A binder for this site on Csm2, a CRISPR system Cms protein from Cruoricaptor ignavus, faces a mixed chemical problem. The largely helical surface sets aromatic rings and small hydrophobic side chains among lysines, glutamates and an arginine. Covering the oily parts sheds water favorably, but burying a charge without a partner is costly.

The target sequence is MPTMTEMANDVKTKYFSQTFDNLLKLGDSEKAKDMDIDKTFKDIEGFIEYTYATNNPNRKQESITTHQLRNVFSKIVGVKEVSELKMIRPNLAYISARQSNKKAKEFMSFVDLLIQNVNSKEQLESFKKTMEAFVAYHKFHK

The starting minibinder, 66 residues long, is MKMTKSERKFREIFLRLKKESGKGSSEDLFEIFIEAYDEFIKLNGKITKSEFDSLFLLFFKEFRKS

This is the structural model for those sequences.
Amino acid sequence: MPTMTEMANDVKTKYFSQTFDNLLKLGDSEKAKDMDIDKTFKDIEGFIEYTYATNNPNRKQESITTHQLRNVFSKIVGVKEVSELKMIRPNLAYISARQSNKKAKEFMSFVDLLIQNVNSKEQLESFKKTMEAFVAYHKFHK
Amino acid sequence: MKMTKSERKFREIFLRLKKESGKGSSEDLFEIFIEAYDEFIKLNGKITKSEFDSLFLLFFKEFRKS
């Protein structure tokens, strides 16, 4: 079984090889002007489409659910400070450990990697916008 | 640049819901986007991925840009 770090880095390499840094710049108007925002949203959609897809007809056991995603989102959206965001990481590790679903573990692991890379208020706001995009594209696919 | 018909219709729904709610926080604006999307789908039916991309990009650029 791959570690959380291994799963997160695999997601980064497979889906965000050119756009990972952009996920933490969406809330910075200066940096957002210079990025390929269409490519960034396309990469988000591709990752979310992957997490929606299932290898088994019993889909709820094999992919991230709306409930799981909104639960994680609700913990993040109200955070005001970077230090508060970092305090969510043990809860994400607990949630990930309880998943029997590889794609749910990959998703939680990738969210943890993003949190690890949030070190400023601007990055916190950008991270929240990325999470909004995750929810939005997941809703589109459902 | 000129908005598409779908973009204009979605924008009208979003702005109406925003006005009715009286809300403006970034958390609230995203939930209003979700509500506007649901209403838009009820009125217009399912949309393509490209159309969804355009609606979310409109929301992001117009309402969520810092």

Every structure and outcome here comes from computer modelling, and none from an experiment. Mutations are always in the binder, and each design is compared with the reference, the best design so far.

## Positions 47 and 63

Problem: What does p.Ile47Pro+p.Phe63Gln, in a loop and helix 3, do to the starting design?

Solution: The design is predicted to bind much more tightly and becomes the reference. Phe63 had no stable contact, whereas Gln63 hydrogen bonds to target Lys129 and Glu132, its amide able to both accept and donate. Pro47, like isoleucine, only grazes target Phe140, but neighboring binder Lys46 now rests against that residue and hydrogen bonds to its backbone. Either mutation could be responsible.

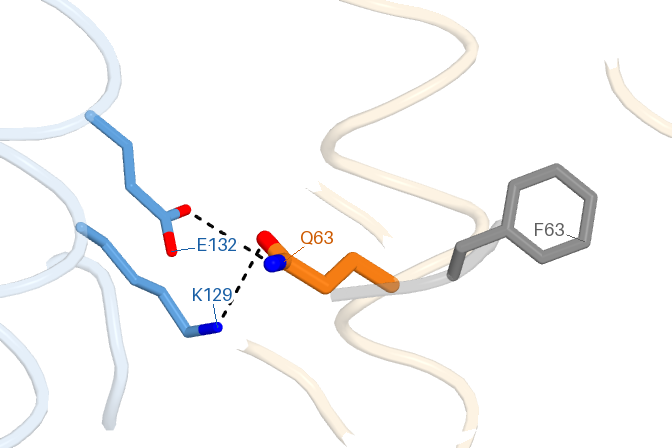
The p.Phe63Gln site with target Lys129 and Glu132, showing the old side chain in gray, the new in orange and the target's residues in blue. In every panel, a dashed line is a polar contact in that particular model; the discussion ignores those that don't recur across predictions.

## Methionine at 30

Problem: Can p.Phe30Met stand in for an aromatic ring in helix 2?

Solution: Predicted binding is much weaker. Met30 keeps the ring's contacts with target Phe73, Glu132 and Val135 and adds Ala136. A flexible chain probably fills this space less well than a rigid, flat ring.

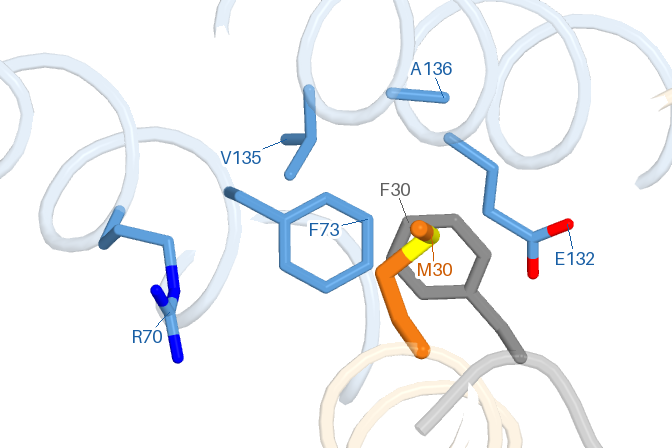
The p.Phe30Met site with target Phe73, Glu132, Val135 and Ala136.

## Position 33

Problem: What comes of enlarging a helix 2 ring with p.Phe33Trp?

Solution: The design is predicted to bind about as tightly, and the reference stays. Both rings merely brush target Ala136, so the added bulk appears to find nothing more to grip.

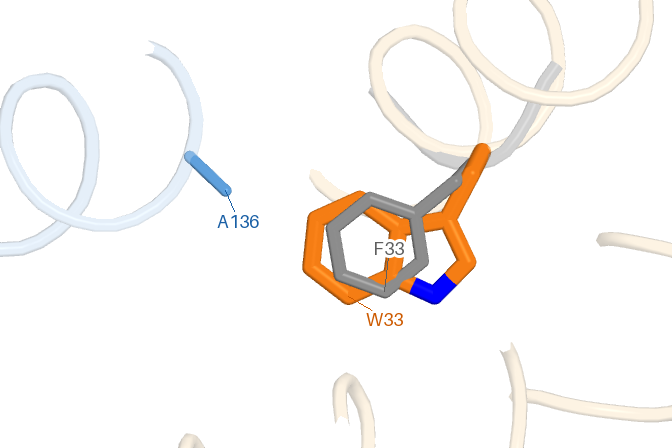
The p.Phe33Trp site with target Ala136.

## Leucine at 30

Problem: How does a branched side chain fare in p.Phe30Leu?

Solution: This design is predicted to bind much more weakly. Leu30 still meets target Phe73, Glu132 and Val135, so the contact partners alone do not explain the loss. Together with the methionine result, it suggests that the ring's shape matters, perhaps for fitting against target Phe73.

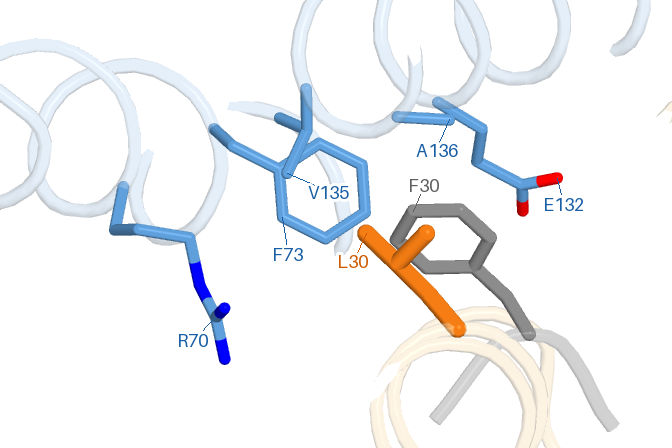
The p.Phe30Leu site with target Phe73, Glu132, Val135 and Ala136.

## Positions 26 and 56

Problem: What happens with p.Ser26Trp+p.Phe56Met, in helices 2 and 3?

Solution: Much weaker binding is predicted. Trp26 trades serine's hydrogen bond to target Lys129 for contact with target Val77, Lys128 and Glu132. Met56 keeps target Phe41, Ala133 and Ala136 and adds Tyr137, while binder Phe60 loses target Leu26. A bulky ring among charges may be awkward, but neither mutation is isolated.

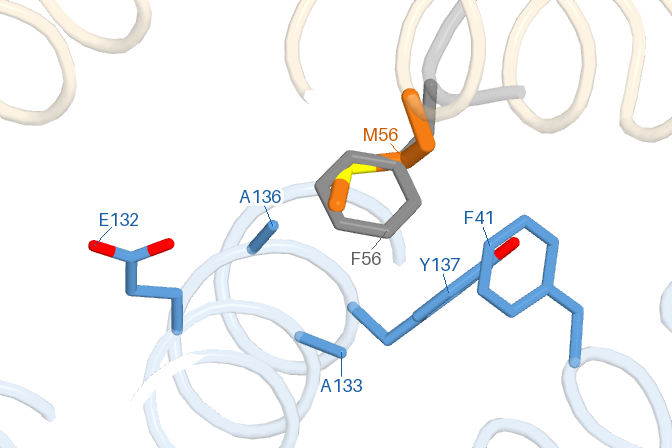
The p.Phe56Met site with target Phe41, Ala133, Ala136 and Tyr137.

## Position 53

Problem: What is the effect of removing a helix 3 charge with p.Asp53Ala?

Solution: The design is predicted to bind more tightly and is the new reference. Asp53 hydrogen bonded to target Tyr137 but sat near the like charge of target Glu45. Ala53 only skims the tyrosine. Relief from repulsion, helped by alanine's preference for helices, plausibly outweighs the lost bond.

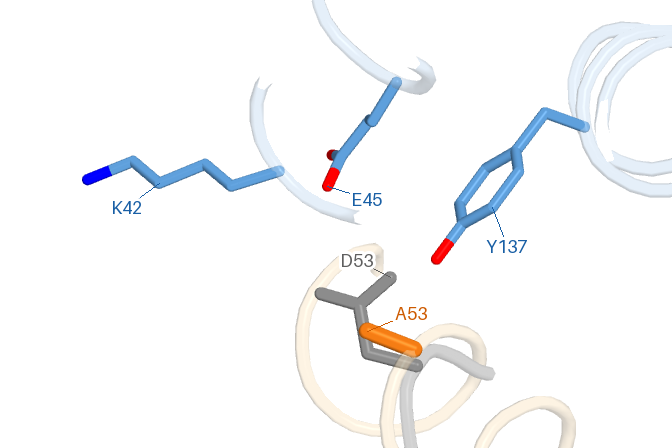
The p.Asp53Ala site with target Lys42, Glu45 and Tyr137.

## Positions 31 and 47

Problem: How does p.Glu31Asp+p.Pro47Met, in helix 2 and the loop, compare?

Solution: It is predicted to bind much more weakly. Asp31, a carbon shorter, loses glutamate's salt bridge to target Arg70. Met47 grazes target Phe140 as proline did, but binder Lys46 loses its hold on that residue. Shorter reach and a looser loop are both possible causes.

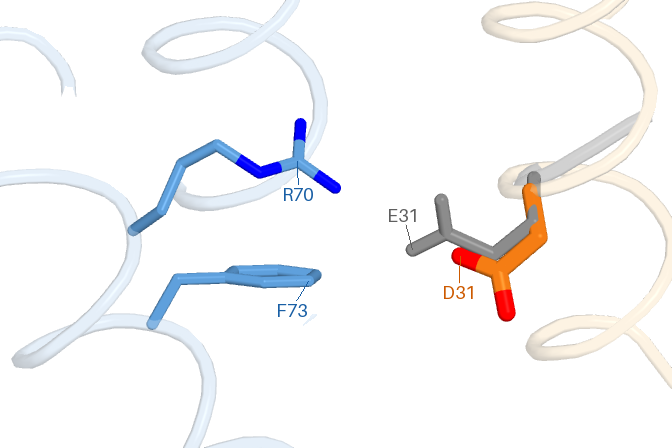
The p.Glu31Asp site with target Arg70 and Phe73.

## Positions 43 and 56

Problem: What follows from p.Leu43Lys+p.Phe56Leu, in helices 2 and 3?

Solution: Tighter binding is predicted, and both mutations enter the reference. Position 43 has no lasting target contact either way. Leu56 keeps target Phe41, Ala133 and Ala136 and adds Tyr137, while binder Ala53 gains target Phe41 and binder Phe60 gains target Lys129. Some contacts go, including binder Ser26's hydrogen bond. Leucine may let the helix settle more snugly, though Lys43 could contribute indirectly.

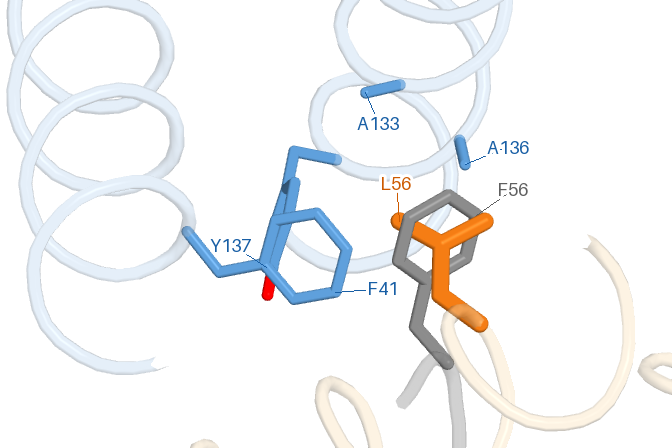
The p.Phe56Leu site with target Phe41, Ala133, Ala136 and Tyr137.

## Position 57

Problem: What if p.Leu57Gly removes a helix 3 side chain altogether?

Solution: Predicted binding is essentially unchanged, so the reference keeps leucine. Leu57 lies against target Phe41, which Gly57 hardly reaches. The contact seems dispensable, perhaps because other binder residues also cover that ring.

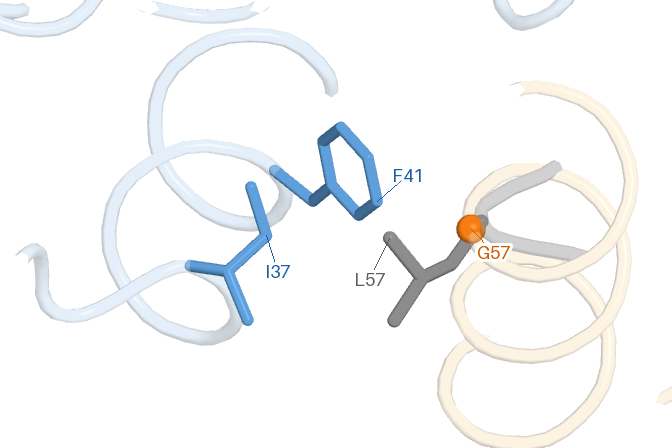
The p.Leu57Gly site with target Ile37 and Phe41.

## Positions 27 and 52

Problem: What does p.Glu27Tyr+p.Phe52Ile do, adding a ring to helix 2 and taking one from helix 3?

Solution: The pair is predicted to bind much more weakly. Tyr27 keeps target Val77 and adds Phe73. Ile52 retains target Tyr137 and Phe140 but loses Ala136, and binder Lys46 and Lys49 give up target Phe140. Isoleucine may fit this aromatic patch poorly, although the tyrosine could share the blame.

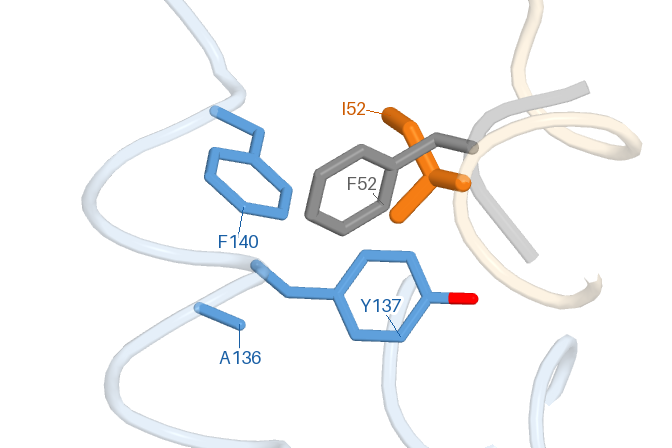
The p.Phe52Ile site with target Ala136, Tyr137 and Phe140.

## Position 60

Problem: How does a smaller hydrophobic residue in helix 3, p.Phe60Val, perform?

Solution: The design is predicted to bind more weakly. Phe60 spans target Phe41 and Lys129, whereas Val60 scarcely reaches the former, and binder Ala53 loses that ring too. Valine is probably too short to cover this surface.

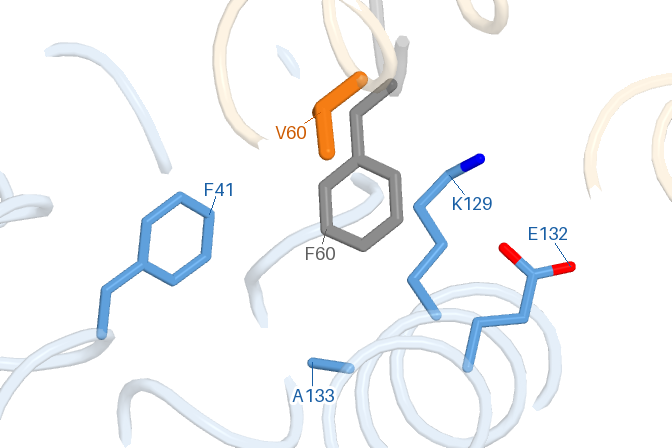
The p.Phe60Val site with target Phe41 and Lys129.

## Positions 37 and 46

Problem: What results from p.Tyr37Gln+p.Lys46Ile, in helix 2 and the loop?

Solution: Predicted binding weakens. Gln37 lies along target Lys139, as tyrosine did. Ile46 still touches target Phe140 but lacks lysine's hydrogen bond to its backbone. That loss is a plausible cause, though the missing tyrosine ring may also matter.

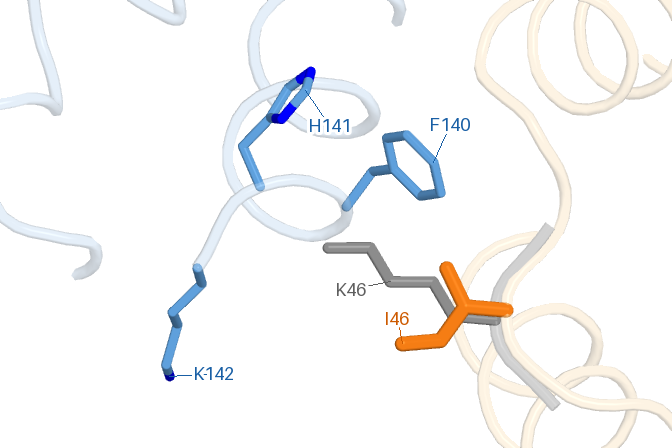
The p.Lys46Ile site with target Phe140, His141 and Lys142.

## Positions 37 and 64

Problem: What happens when p.Tyr37Phe+p.Arg64Leu makes helices 2 and 3 more hydrophobic?

Solution: The design is predicted to bind much more weakly. Phe37 adds target Phe140 to its contact with Lys139, and Leu64 adds target Gly27 to arginine's contact with Ser29. However, binder Gln63 loses its hydrogen bond to target Glu132, and binder Ala53 leaves target Phe41. The new contacts may come at the expense of the overall fit.

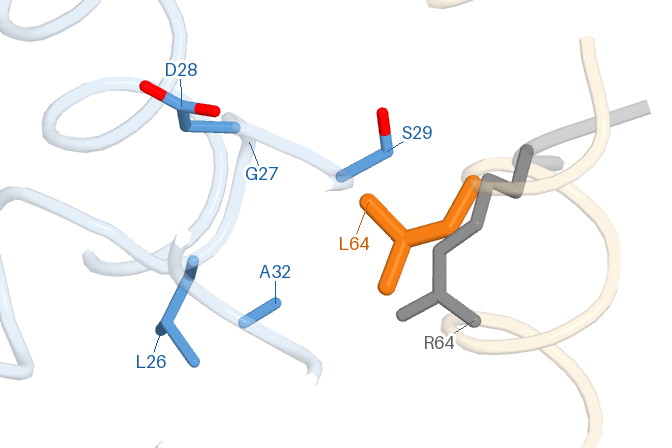
The p.Arg64Leu site with target Gly27 and Ser29, the old binder laid onto the new pose.

## Positions 33 and 57

Problem: What is the outcome of p.Phe33Asn+p.Leu57Phe, in helices 2 and 3?

Solution: Much weaker binding is predicted, and the model cannot place the binder reliably. Previously Phe33 brushed target Ala136 and Leu57 met target Phe41. Asparagine might destabilize the binder, or the new ring might crowd the interface, but no trustworthy contacts can settle this.

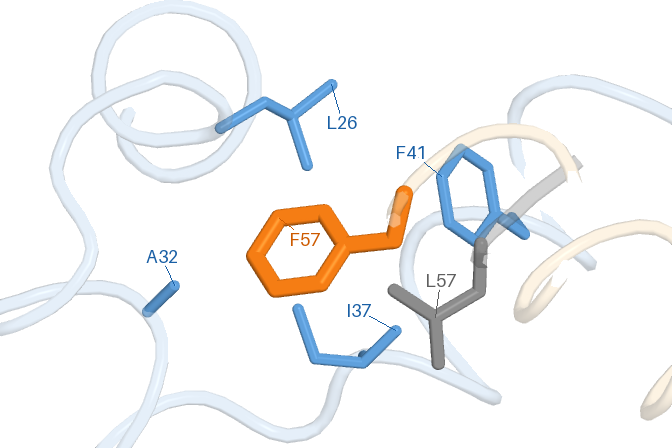
The p.Leu57Phe site with target Ile37 and Phe41.

## Positions 31 and 37

Problem: How does helix 2 respond to p.Glu31Ile+p.Tyr37Phe?

Solution: This pair is predicted to bind much more weakly. Uncharged Ile31 forfeits the salt bridge to target Arg70, while Phe37 again adds target Phe140. Both replacements of Glu31 accompany large losses, which suggests the bridge matters. Yet both Phe37 designs also fare badly, so the cause stays open.

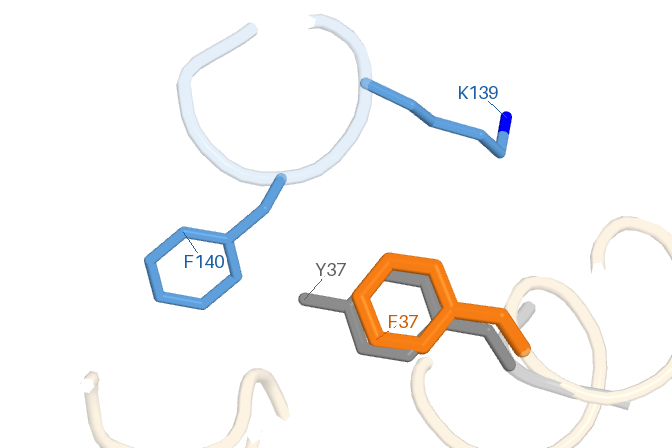
The p.Tyr37Phe site with target Lys139 and Phe140.

## Positions 26 and 64

Problem: What do the amides of p.Ser26Asn+p.Arg64Asn bring to helices 2 and 3?

Solution: Predicted binding stays about level, and neither is kept. Ser26 skims target Glu132, and Asn26 skims Glu125 as well. Asn64 exchanges arginine's contact with target Ser29 for a hydrogen bond to target Lys129. These peripheral positions seem to accept polar alternatives.

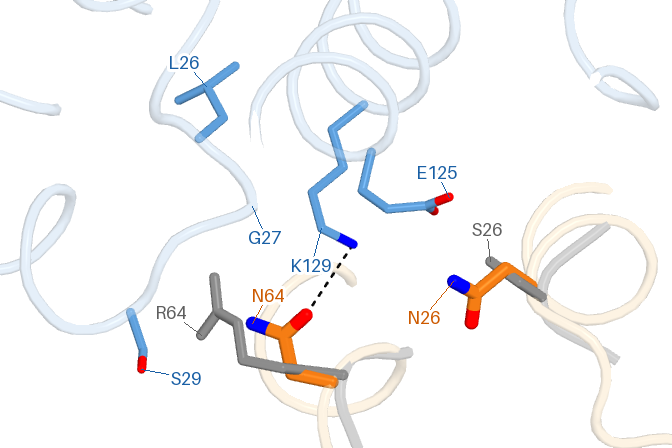
The p.Arg64Asn and p.Ser26Asn sites with target Ser29, Glu125 and Lys129.

## Positions 56 and 59

Problem: What does p.Leu56Met+p.Phe59Tyr change in helix 3?

Solution: The design is predicted to bind much more weakly. Tyr59 hydrogen bonds to target Glu132, which phenylalanine only grazed, while Met56 keeps target Phe41, Ala133 and Ala136 but loses Tyr137. The earlier Met56 design reached Tyr137 and also fared badly, so methionine's flexibility is a likelier common factor than that contact. It is never tested alone.

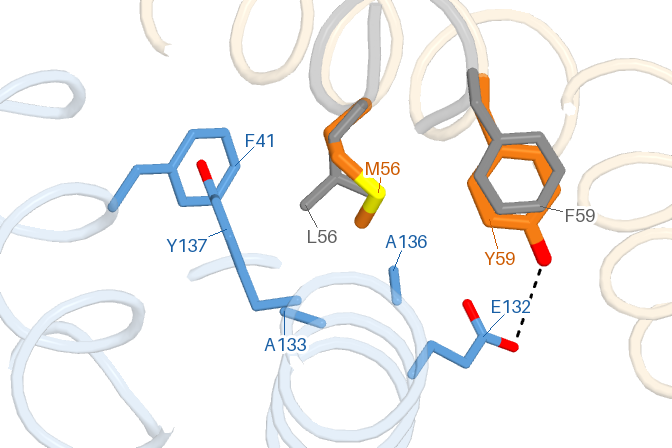
The p.Leu56Met and p.Phe59Tyr sites with target Phe41, Glu132, Ala133, Ala136 and Tyr137.

## Positions 34 and 62

Problem: What is the effect of p.Ile34Leu+p.Glu62Ile, in helices 2 and 3?

Solution: The design is predicted to bind much as before, so the reference stands. Leu34 brushes target Arg70 and Lys139, like isoleucine, and also Val135. Position 62 makes no stable target contact in either form. Such light involvement probably leaves little to gain or lose.

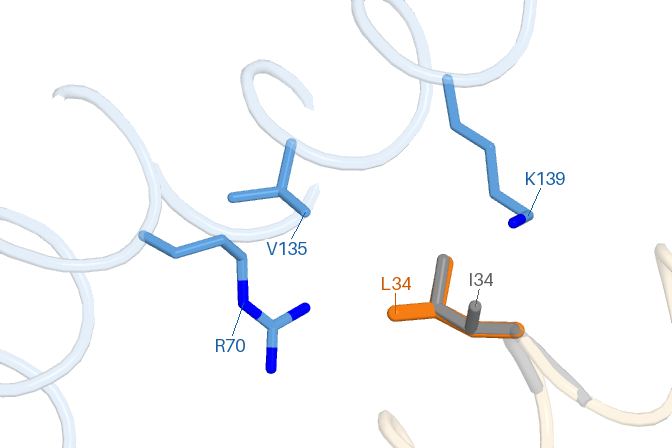
The p.Ile34Leu site with target Arg70, Val135 and Lys139.

## What this target wants

The best design carries p.Leu43Lys+p.Ile47Pro+p.Asp53Ala+p.Phe56Leu+p.Phe63Gln. It has a confidently modelled interface and is predicted to bind much more tightly than the start.

Its sequence is MKMTKSERKFREIFLRLKKESGKGSSEDLFEIFIEAYDEFIKKNGKPTKSEFASLLLLFFKEQRKS

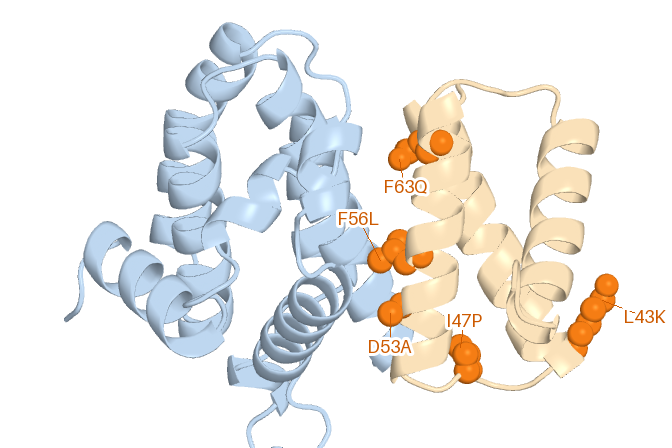
The whole final complex, with the target pale blue, the binder pale orange and side chains that differ from the start as orange spheres.

The predictions favor a hydrophobic center with well-matched polar edges. Single mutations give the clearest guidance on the binder: keep the ring of Phe30 against target Phe73 and Val135, keep Phe60 across target Phe41 and Lys129, and prefer small, neutral Ala53 to an acid near target Glu45.

Paired mutations point less firmly to Phe52 against target Tyr137 and Phe140, and to Leu56 over target Phe41, Ala133 and Ala136. At the edges, the favored designs have binder Glu31 reaching target Arg70, binder Gln63 linking target Lys129 and Glu132, and binder Lys46, beside Pro47, bonding to the backbone of target Phe140. Binder Tyr37 and Asp38 attend to target Lys139, though Asp38 is never varied.

Binder positions 34 and 62 tolerate the changes tried, as do tryptophan at 33 and glycine at 57. The predictions argue against smaller aliphatic side chains at 30 and 60 and, more tentatively, against methionine at 56 or trading polar edge residues for hydrophobic ones merely to add contact.